# Nanobody mutations against a DUF4087 protein

The target is a DUF4087 domain-containing protein from Pseudomonadota.

Target sequence: MTNPFVVLLGLGMALATSVADAQGAVEKRCGWLKNPTPANFSLVDRSGEWTISEQGGYQAPGIDNMPDMTTKGWVVTNAGEHGYGCACLDVQVDEKSRLVTRLVSAQPLPLRRCKLDPKLPPP

Starting nanobody, numbered sequentially along the chain: ELQLVESGGGLVQAGGSLTVSCAASGRTFSDFIMGWSRQAPGKERELVAGINFLGTAIYADTVKGRFTISRDNAKNTLYLQMNSLKPEDTAMYYCAALEDIRWDEEFEYWGQGTQVTVSG

In silico complex, binder last:
Amino acid sequence: MTNPFVVLLGLGMALATSVADAQGAVEKRCGWLKNPTPANFSLVDRSGEWTISEQGGYQAPGIDNMPDMTTKGWVVTNAGEHGYGCACLDVQVDEKSRLVTRLVSAQPLPLRRCKLDPKLPPP
Amino acid sequence: ELQLVESGGGLVQAGGSLTVSCAASGRTFSDFIMGWSRQAPGKERELVAGINFLGTAIYADTVKGRFTISRDNAKNTLYLQMNSLKPEDTAMYYCAALEDIRWDEEFEYWGQGTQVTVSG
Repeated sequence: MTNPFVVLLGLGMALATSVADAQGAVEKRCGWLKNPTPANFSLVDRSGEWTISEQGGYQAPGIDNMPDMTTKGWVVTNAGEHGYGCACLDVQVDEKSRLVTRLVSAQPLPLRRCKLDPKLPPP
Repeated sequence: ELQLVESGGGLVQAGGSLTVSCAASGRTFSDFIMGWSRQAPGKERELVAGINFLGTAIYADTVKGRFTISRDNAKNTLYLQMNSLKPEDTAMYYCAALEDIRWDEEFEYWGQGTQVTVSG
């Protein structure tokens, strides 16, 4: 008699680990929110860069509900108010792919919060 | 706990220069992000300049190019060199410190302030 749970873990080792990684805890991550061009969003925090969306490609669940992040400290670098700012996001991430797998919330911050953080790179 | 004492304020003519200082004691100075804030009568306190322990500095737009923040970690002293002073720079200048960057973005420790008055 084969244990169906053992078979699912065997076949699901790659699938289950991918699903488990994608469903990690919601974490607060703070750093540079970048939107240099349409539909390209990333967050650079102390541990590296996390992809939120790519034009014509990946789109994190929850991104359509991102608030207006240009209301505090936003730096325009391109047409259409594209640029970057300092932010804290509540997210789920996948460490291997460096993707944001769910955007729960986002809060804009004054630039000094990121500029004075010695563990953050320049934007 | 960290104690901050400002000095060097005074009366100066418009276009003049002044350096204010902040002596820190009670804790290791190099563990703090430091800043200068100012408050004019009837106005809200505003951040003028900030500096992290690596020496990275930021400035308010109203003072950029005229003011320089610096720190001497060996002497536990923070400085603000103010050049090309304007009557609008008249305020009480406060030294402030934050042990770590936090969500609330509020400095934790404050001095009692030093008055800078720019006439003319």

All structures and outcomes here are computed predictions, not laboratory measurements.

## CDR2 and the neighbouring loops

The first trial combines T56R in the binder's CDR2 with D100N in CDR3, and predicted affinity falls relative to the parent, the best design so far. Both mutations make the binder more positive, but neither design has a reliably modelled pose to explain the result.

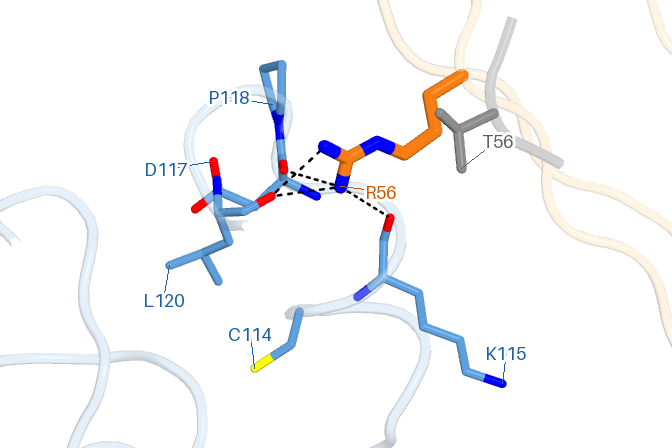
T56R near target Lys115 and Asp117, with the old side chain gray, the new one orange and target residues blue. Each close-up shows one of several predicted models, with close polar atoms joined by dashes; some don't hold up in repeat predictions, and the text doesn't count them.

G50T, in CDR2, is inferior by the score. Threonine adds a branched side chain where there was none, though the binder's placement is too uncertain to infer a clash.

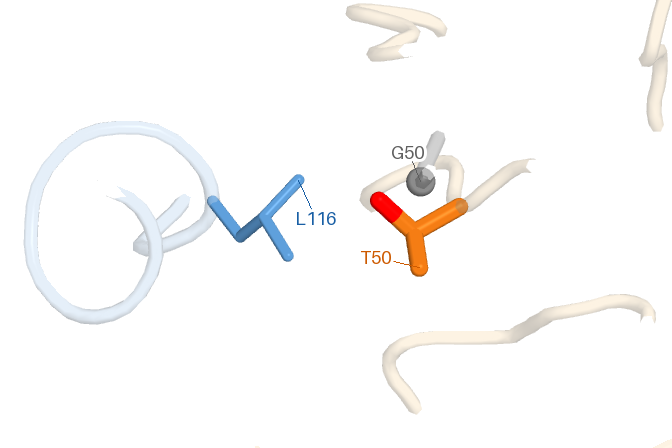
G50T with target Leu116.

For I33T in CDR1, the predicted effect is negative. A hydrophobic side chain becomes smaller and more polar, again without trustworthy contacts to interpret.

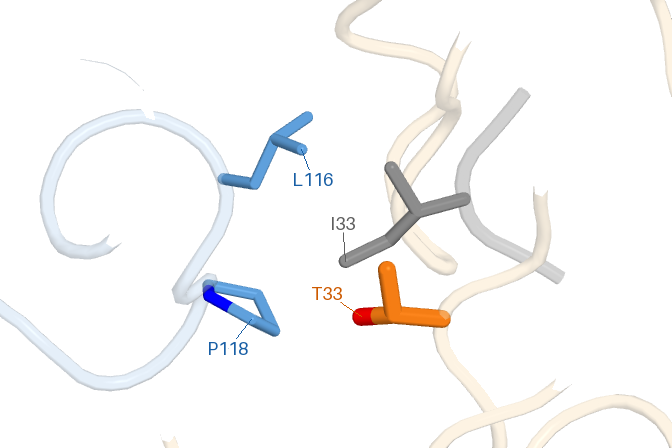
I33T with target Leu116 and Pro118.

N52S shortens a polar CDR2 side chain, and predicted affinity falls. How the two proteins meet remains unresolved.

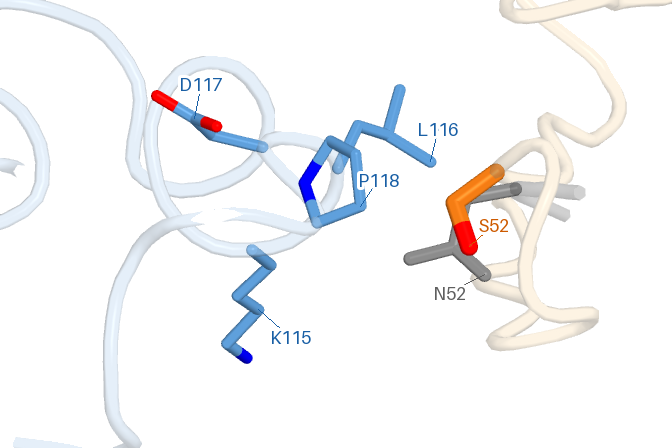
N52S with target Lys115 through Pro118.

Pairing L54H in CDR2 with E106R in CDR3 leaves predicted affinity about the same. Despite the charge reversal, no dependable pose emerges, and the starting design remains the parent.

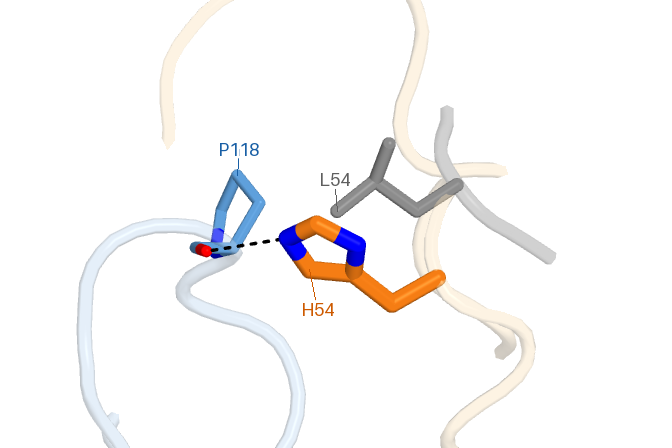
L54H with target Pro118.

## Along CDR3, and position 50

The next trial makes L98E and D100Y in CDR3, and predicted affinity rises sharply. The complex is now modelled with confidence. Binder Glu98 forms salt bridges with Arg112 and Arg113 on a target helix and packs against Arg113. Binder Tyr100 rests on target Pro118 and makes a backbone hydrogen bond to target Arg46.

A carboxylate suits the arginines and an aromatic ring suits proline's nonpolar surface, so either mutation, or both, could account for the gain. Both are carried forward.

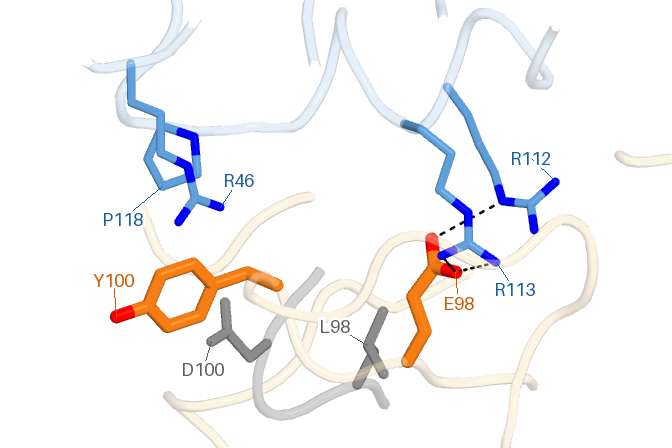
L98E and D100Y with target Arg46, Arg112, Arg113 and Pro118.

W103F, in CDR3, is inferior to this new parent by the score. Binder Trp103 lies against target Cys30, Cys88, Leu109, Arg113, Cys114 and Asp117. Phenylalanine keeps most of this largely nonpolar patch, trading Asp117 for Cys86 and Leu120, but its smaller ring probably fills the space less well.

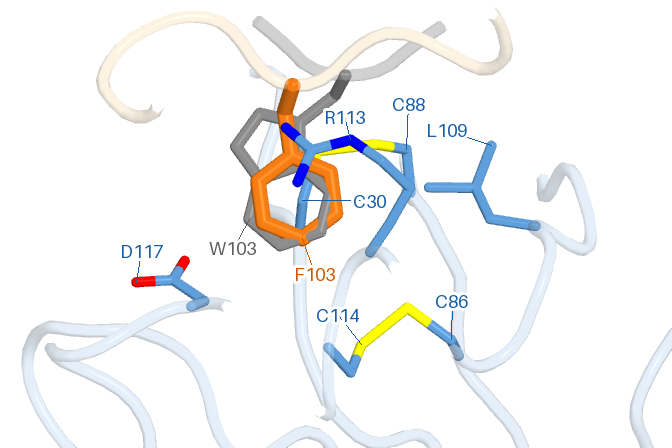
W103F with target Cys30, Cys86, Cys88, Leu109 and Arg113.

With G50Y in CDR2 and E106K in CDR3, the predicted effect is strongly negative. In the parent, Gly50 only grazes target Leu116, as Glu106 does target Arg112; the variant cannot be placed reliably. Tyrosine may crowd the interface, or lysine may be repelled by the basic helix, but the trial cannot separate these possibilities.

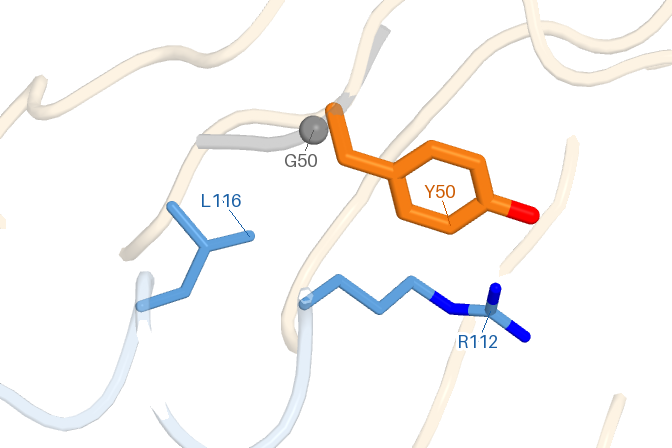
G50Y with target Arg112 and Leu116.

F107Y adds a hydroxyl to a CDR3 ring, and predicted affinity falls. Either ring sits against target Arg112, and binder Tyr100 even gains packing with target Arg46, so the contacts do not explain the loss.

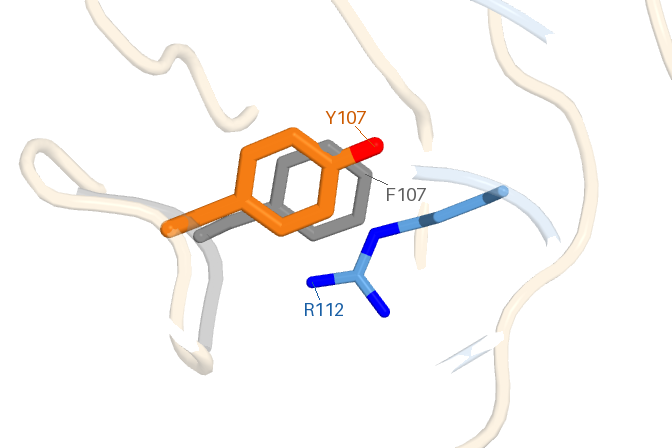
F107Y with target Arg112.

E105S, also in CDR3, has a negative predicted effect. Binder Glu105 makes a salt bridge with target Lys72 and a hydrogen bond to Gln107. Serine loses both, although it packs against target Pro110 and retains the backbone hydrogen bond to Arg112. Glutamate's reach and charge seem to matter here.

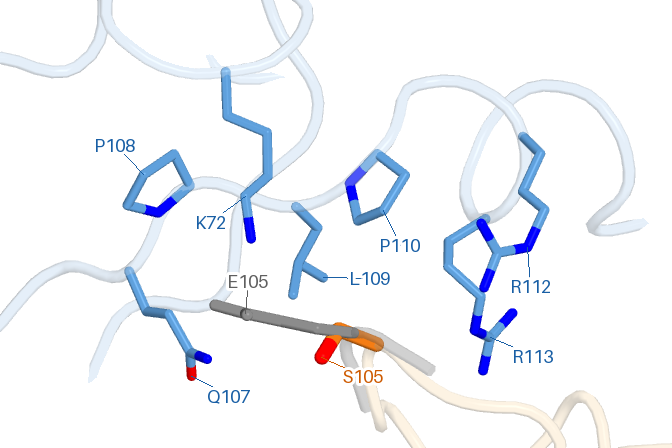
E105S with target Lys72, Gln107, Pro110 and Arg112.

## Around target Leu116 and Pro118

Together, I51V in CDR2 and Y100F in CDR3 are inferior by the score. Binder position 51 hardly reaches target Leu116 with either side chain. Phe100 stays on target Pro118 and packs against Arg46, with a backbone hydrogen bond to Arg113 in place of Arg46. The cost could lie in the missing hydroxyl or in valine's effect within the binder.

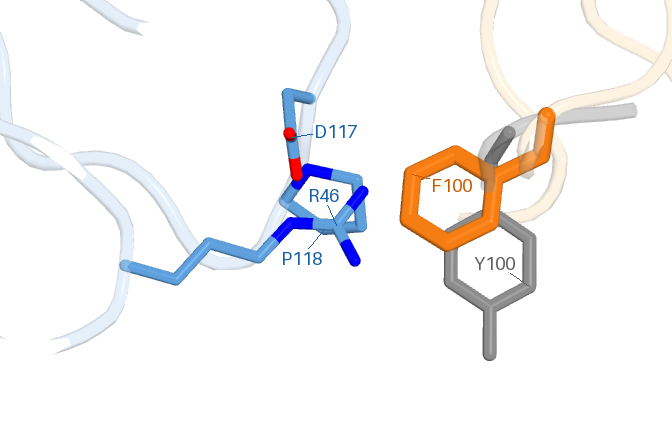
Y100F with target Arg46, Asp117 and Pro118.

I33M in CDR1 comes with F53N in CDR2, and the predicted effect is neutral. Methionine covers target Leu116 as isoleucine does, and binder position 53 only brushes target Pro118 before and after. These similar contacts may explain the tolerance, although binder Trp103 loses its packing with target Asp117. The parent is kept.

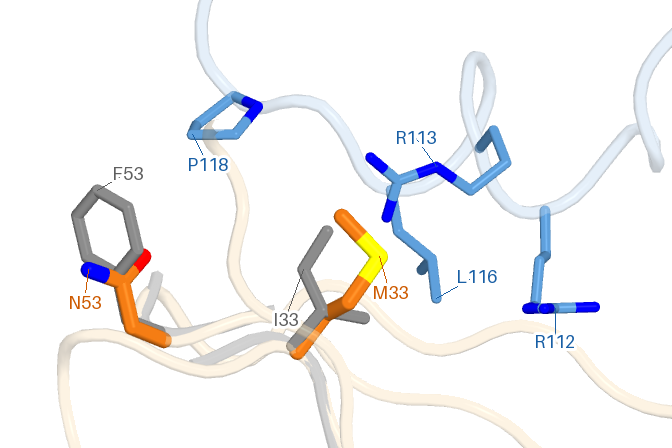
I33M and F53N with target Arg112, Arg113, Leu116 and Pro118.

N52Q lengthens a CDR2 amide by one methylene, and predicted affinity falls steeply. Binder Asn52 packs against target Leu116 and hydrogen-bonds to its backbone, whereas glutamine leaves the pose uncertain. Such a bond demands precise geometry. Since the shorter serine also fares worse in the starting design, asparagine's length plausibly fits best.

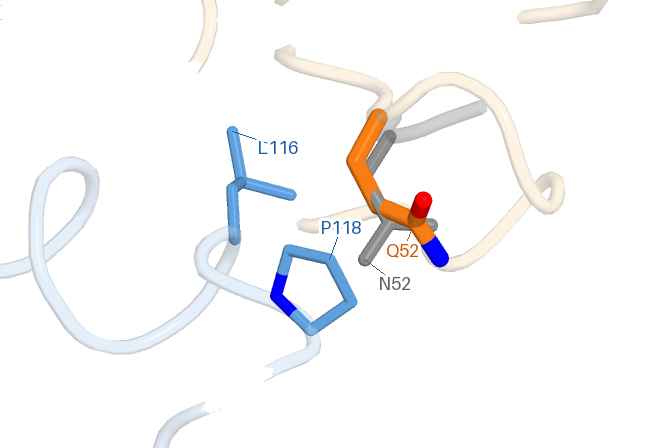
N52Q with target Leu116 and Pro118.

## The middle of CDR3

The predicted effect of W103Y is negative. Tyrosine keeps target Cys30 and Cys88 and hydrogen-bonds to Asp117, but gives up tryptophan's packing with Leu109, Arg113 and Cys114. As with phenylalanine, a single ring appears too small for this patch, and the polar bond does not seem to compensate.

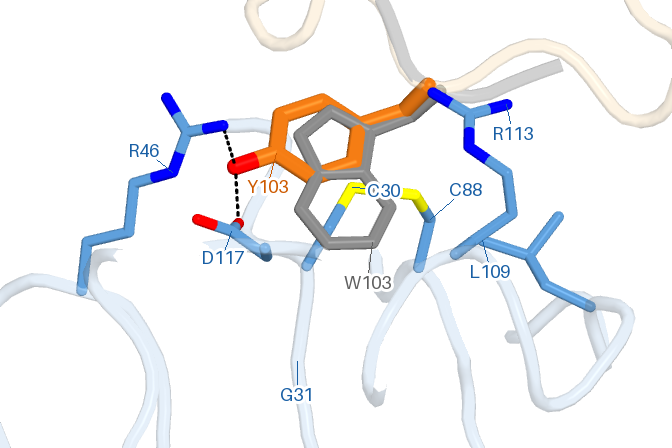
W103Y with target Cys30, Cys88, Leu109, Arg113 and Asp117.

A variant with R102F and D104S is superior by the score. Binder position 102 keeps its backbone hydrogen bond to target Arg113, and position 104 stays at the fringe, near target Leu109. Binder Trp103 exchanges target Cys114 for Arg46, while Glu98 loses its packing and salt bridge with target Arg113.

These contacts offer no clear reason for the gain. Removing an arginine beside a basic surface may help, but neither mutation is tested alone. Both enter the parent.

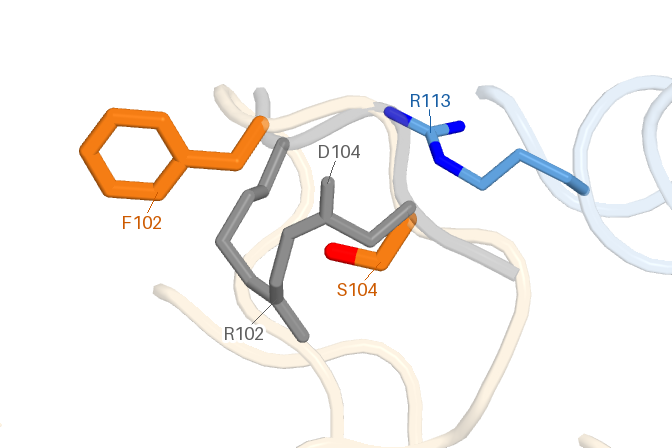
R102F and D104S with target Arg113.

With I101D, predicted affinity rises. Isoleucine only skims target Arg113, whereas aspartate forms a salt bridge with target Arg46, the likely source of the improvement. Nearby, binder Trp103 stops packing against Arg46, and binder Glu105 gives up its bond to target Gln107 while packing against Lys72 and making a backbone hydrogen bond to Arg112. This variant becomes the parent.

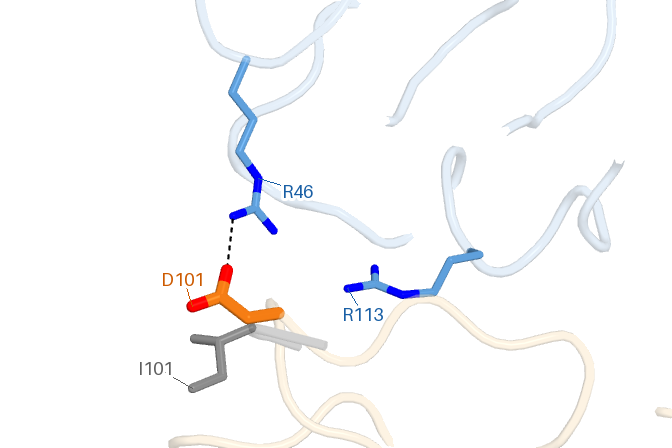
I101D with target Arg46 and Arg113.

D101G removes that side chain and is far inferior by the score. The salt bridge disappears, leaving only glancing contact with target Arg46 and Arg113. Binder Tyr100 also loses its backbone hydrogen bonds to those arginines, although it now packs against Arg46 and binder Glu105 regains target Gln107. Glycine may loosen the loop as well as remove its charge pairing.

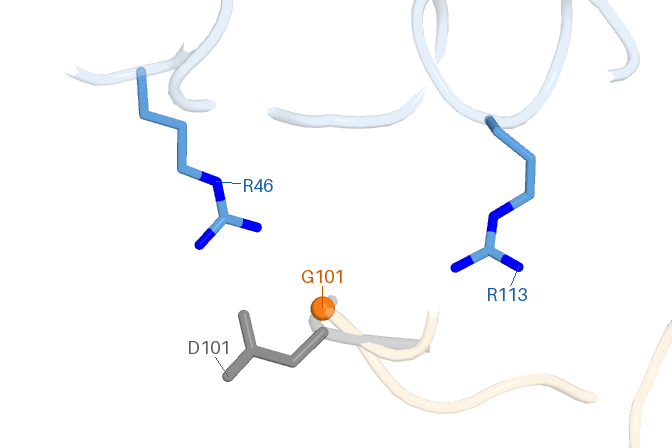
D101G with target Arg46 and Arg113.

When W103N is combined with E105Y, the predicted effect is strongly negative. Asn103 has no lasting contact with the target, abandoning tryptophan's patch. Tyr105 hydrogen-bonds to target Lys28 and packs against Lys28, Cys88, Gln107 and Leu109, but lacks the salt bridge to Lys72.

Other contacts shift too: binder Phe102 meets target Cys30, Asp101 loses its salt bridge, and the backbone bonds to target Arg113 pass from binder positions 100 and 102 to 101 and 104. Other substitutions at 103 and 105 are unfavourable on their own, so both mutations may contribute.

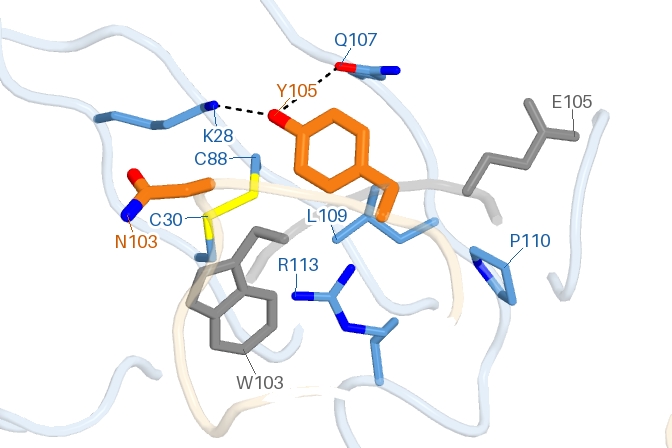
W103N and E105Y with target Lys28, Cys30, Cys88, Gln107 and Leu109.

## What the target wants from a binder

The best design overall carries L98E, D100Y, I101D, R102F and D104S. It is far superior to the start by the score, with a confidently predicted interface.

Final sequence: ELQLVESGGGLVQAGGSLTVSCAASGRTFSDFIMGWSRQAPGKERELVAGINFLGTAIYADTVKGRFTISRDNAKNTLYLQMNSLKPEDTAMYYCAAEEYDFWSEEFEYWGQGTQVTVSG

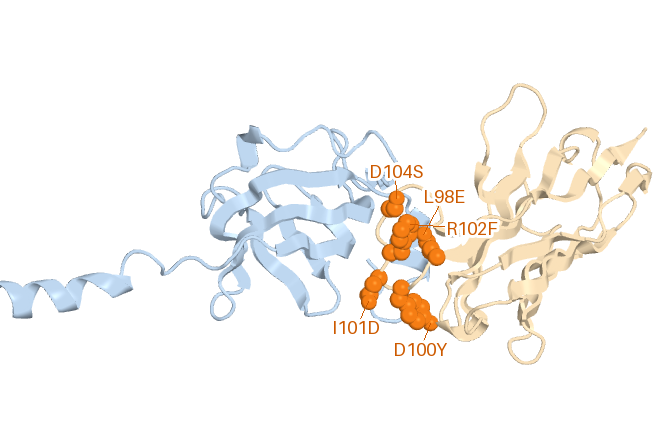
The whole final complex, with the target pale blue, the binder pale orange and side chains that differ from the start as orange spheres.

The predictions favour a CDR3 that combines acidic side chains with aromatic packing. Binder Glu98, Asp101 and Glu105 pair with target Arg112, Arg46 and Lys72, respectively. Trp103 covers the target's Cys30, Cys88 and Leu109 patch, Tyr100 lies on target Pro118, and Phe107 on target Arg112. Backbone hydrogen bonds at binder positions 100, 102 and 105 add to these contacts.

Outside CDR3, the favoured design keeps a short amide, Asn52, at the backbone of target Leu116. Hydrophobic binder residues complete the site: Ile33, Ile58 and framework Leu47 against the target helix, and Leu54 against target Pro118.

The predictions argue against shrinking Trp103, removing the acids at 101 or 105, changing the length of Asn52, or adding a hydroxyl to Phe107. Less certainly, they also disfavour enlarging Gly50 or putting a small polar residue at position 33.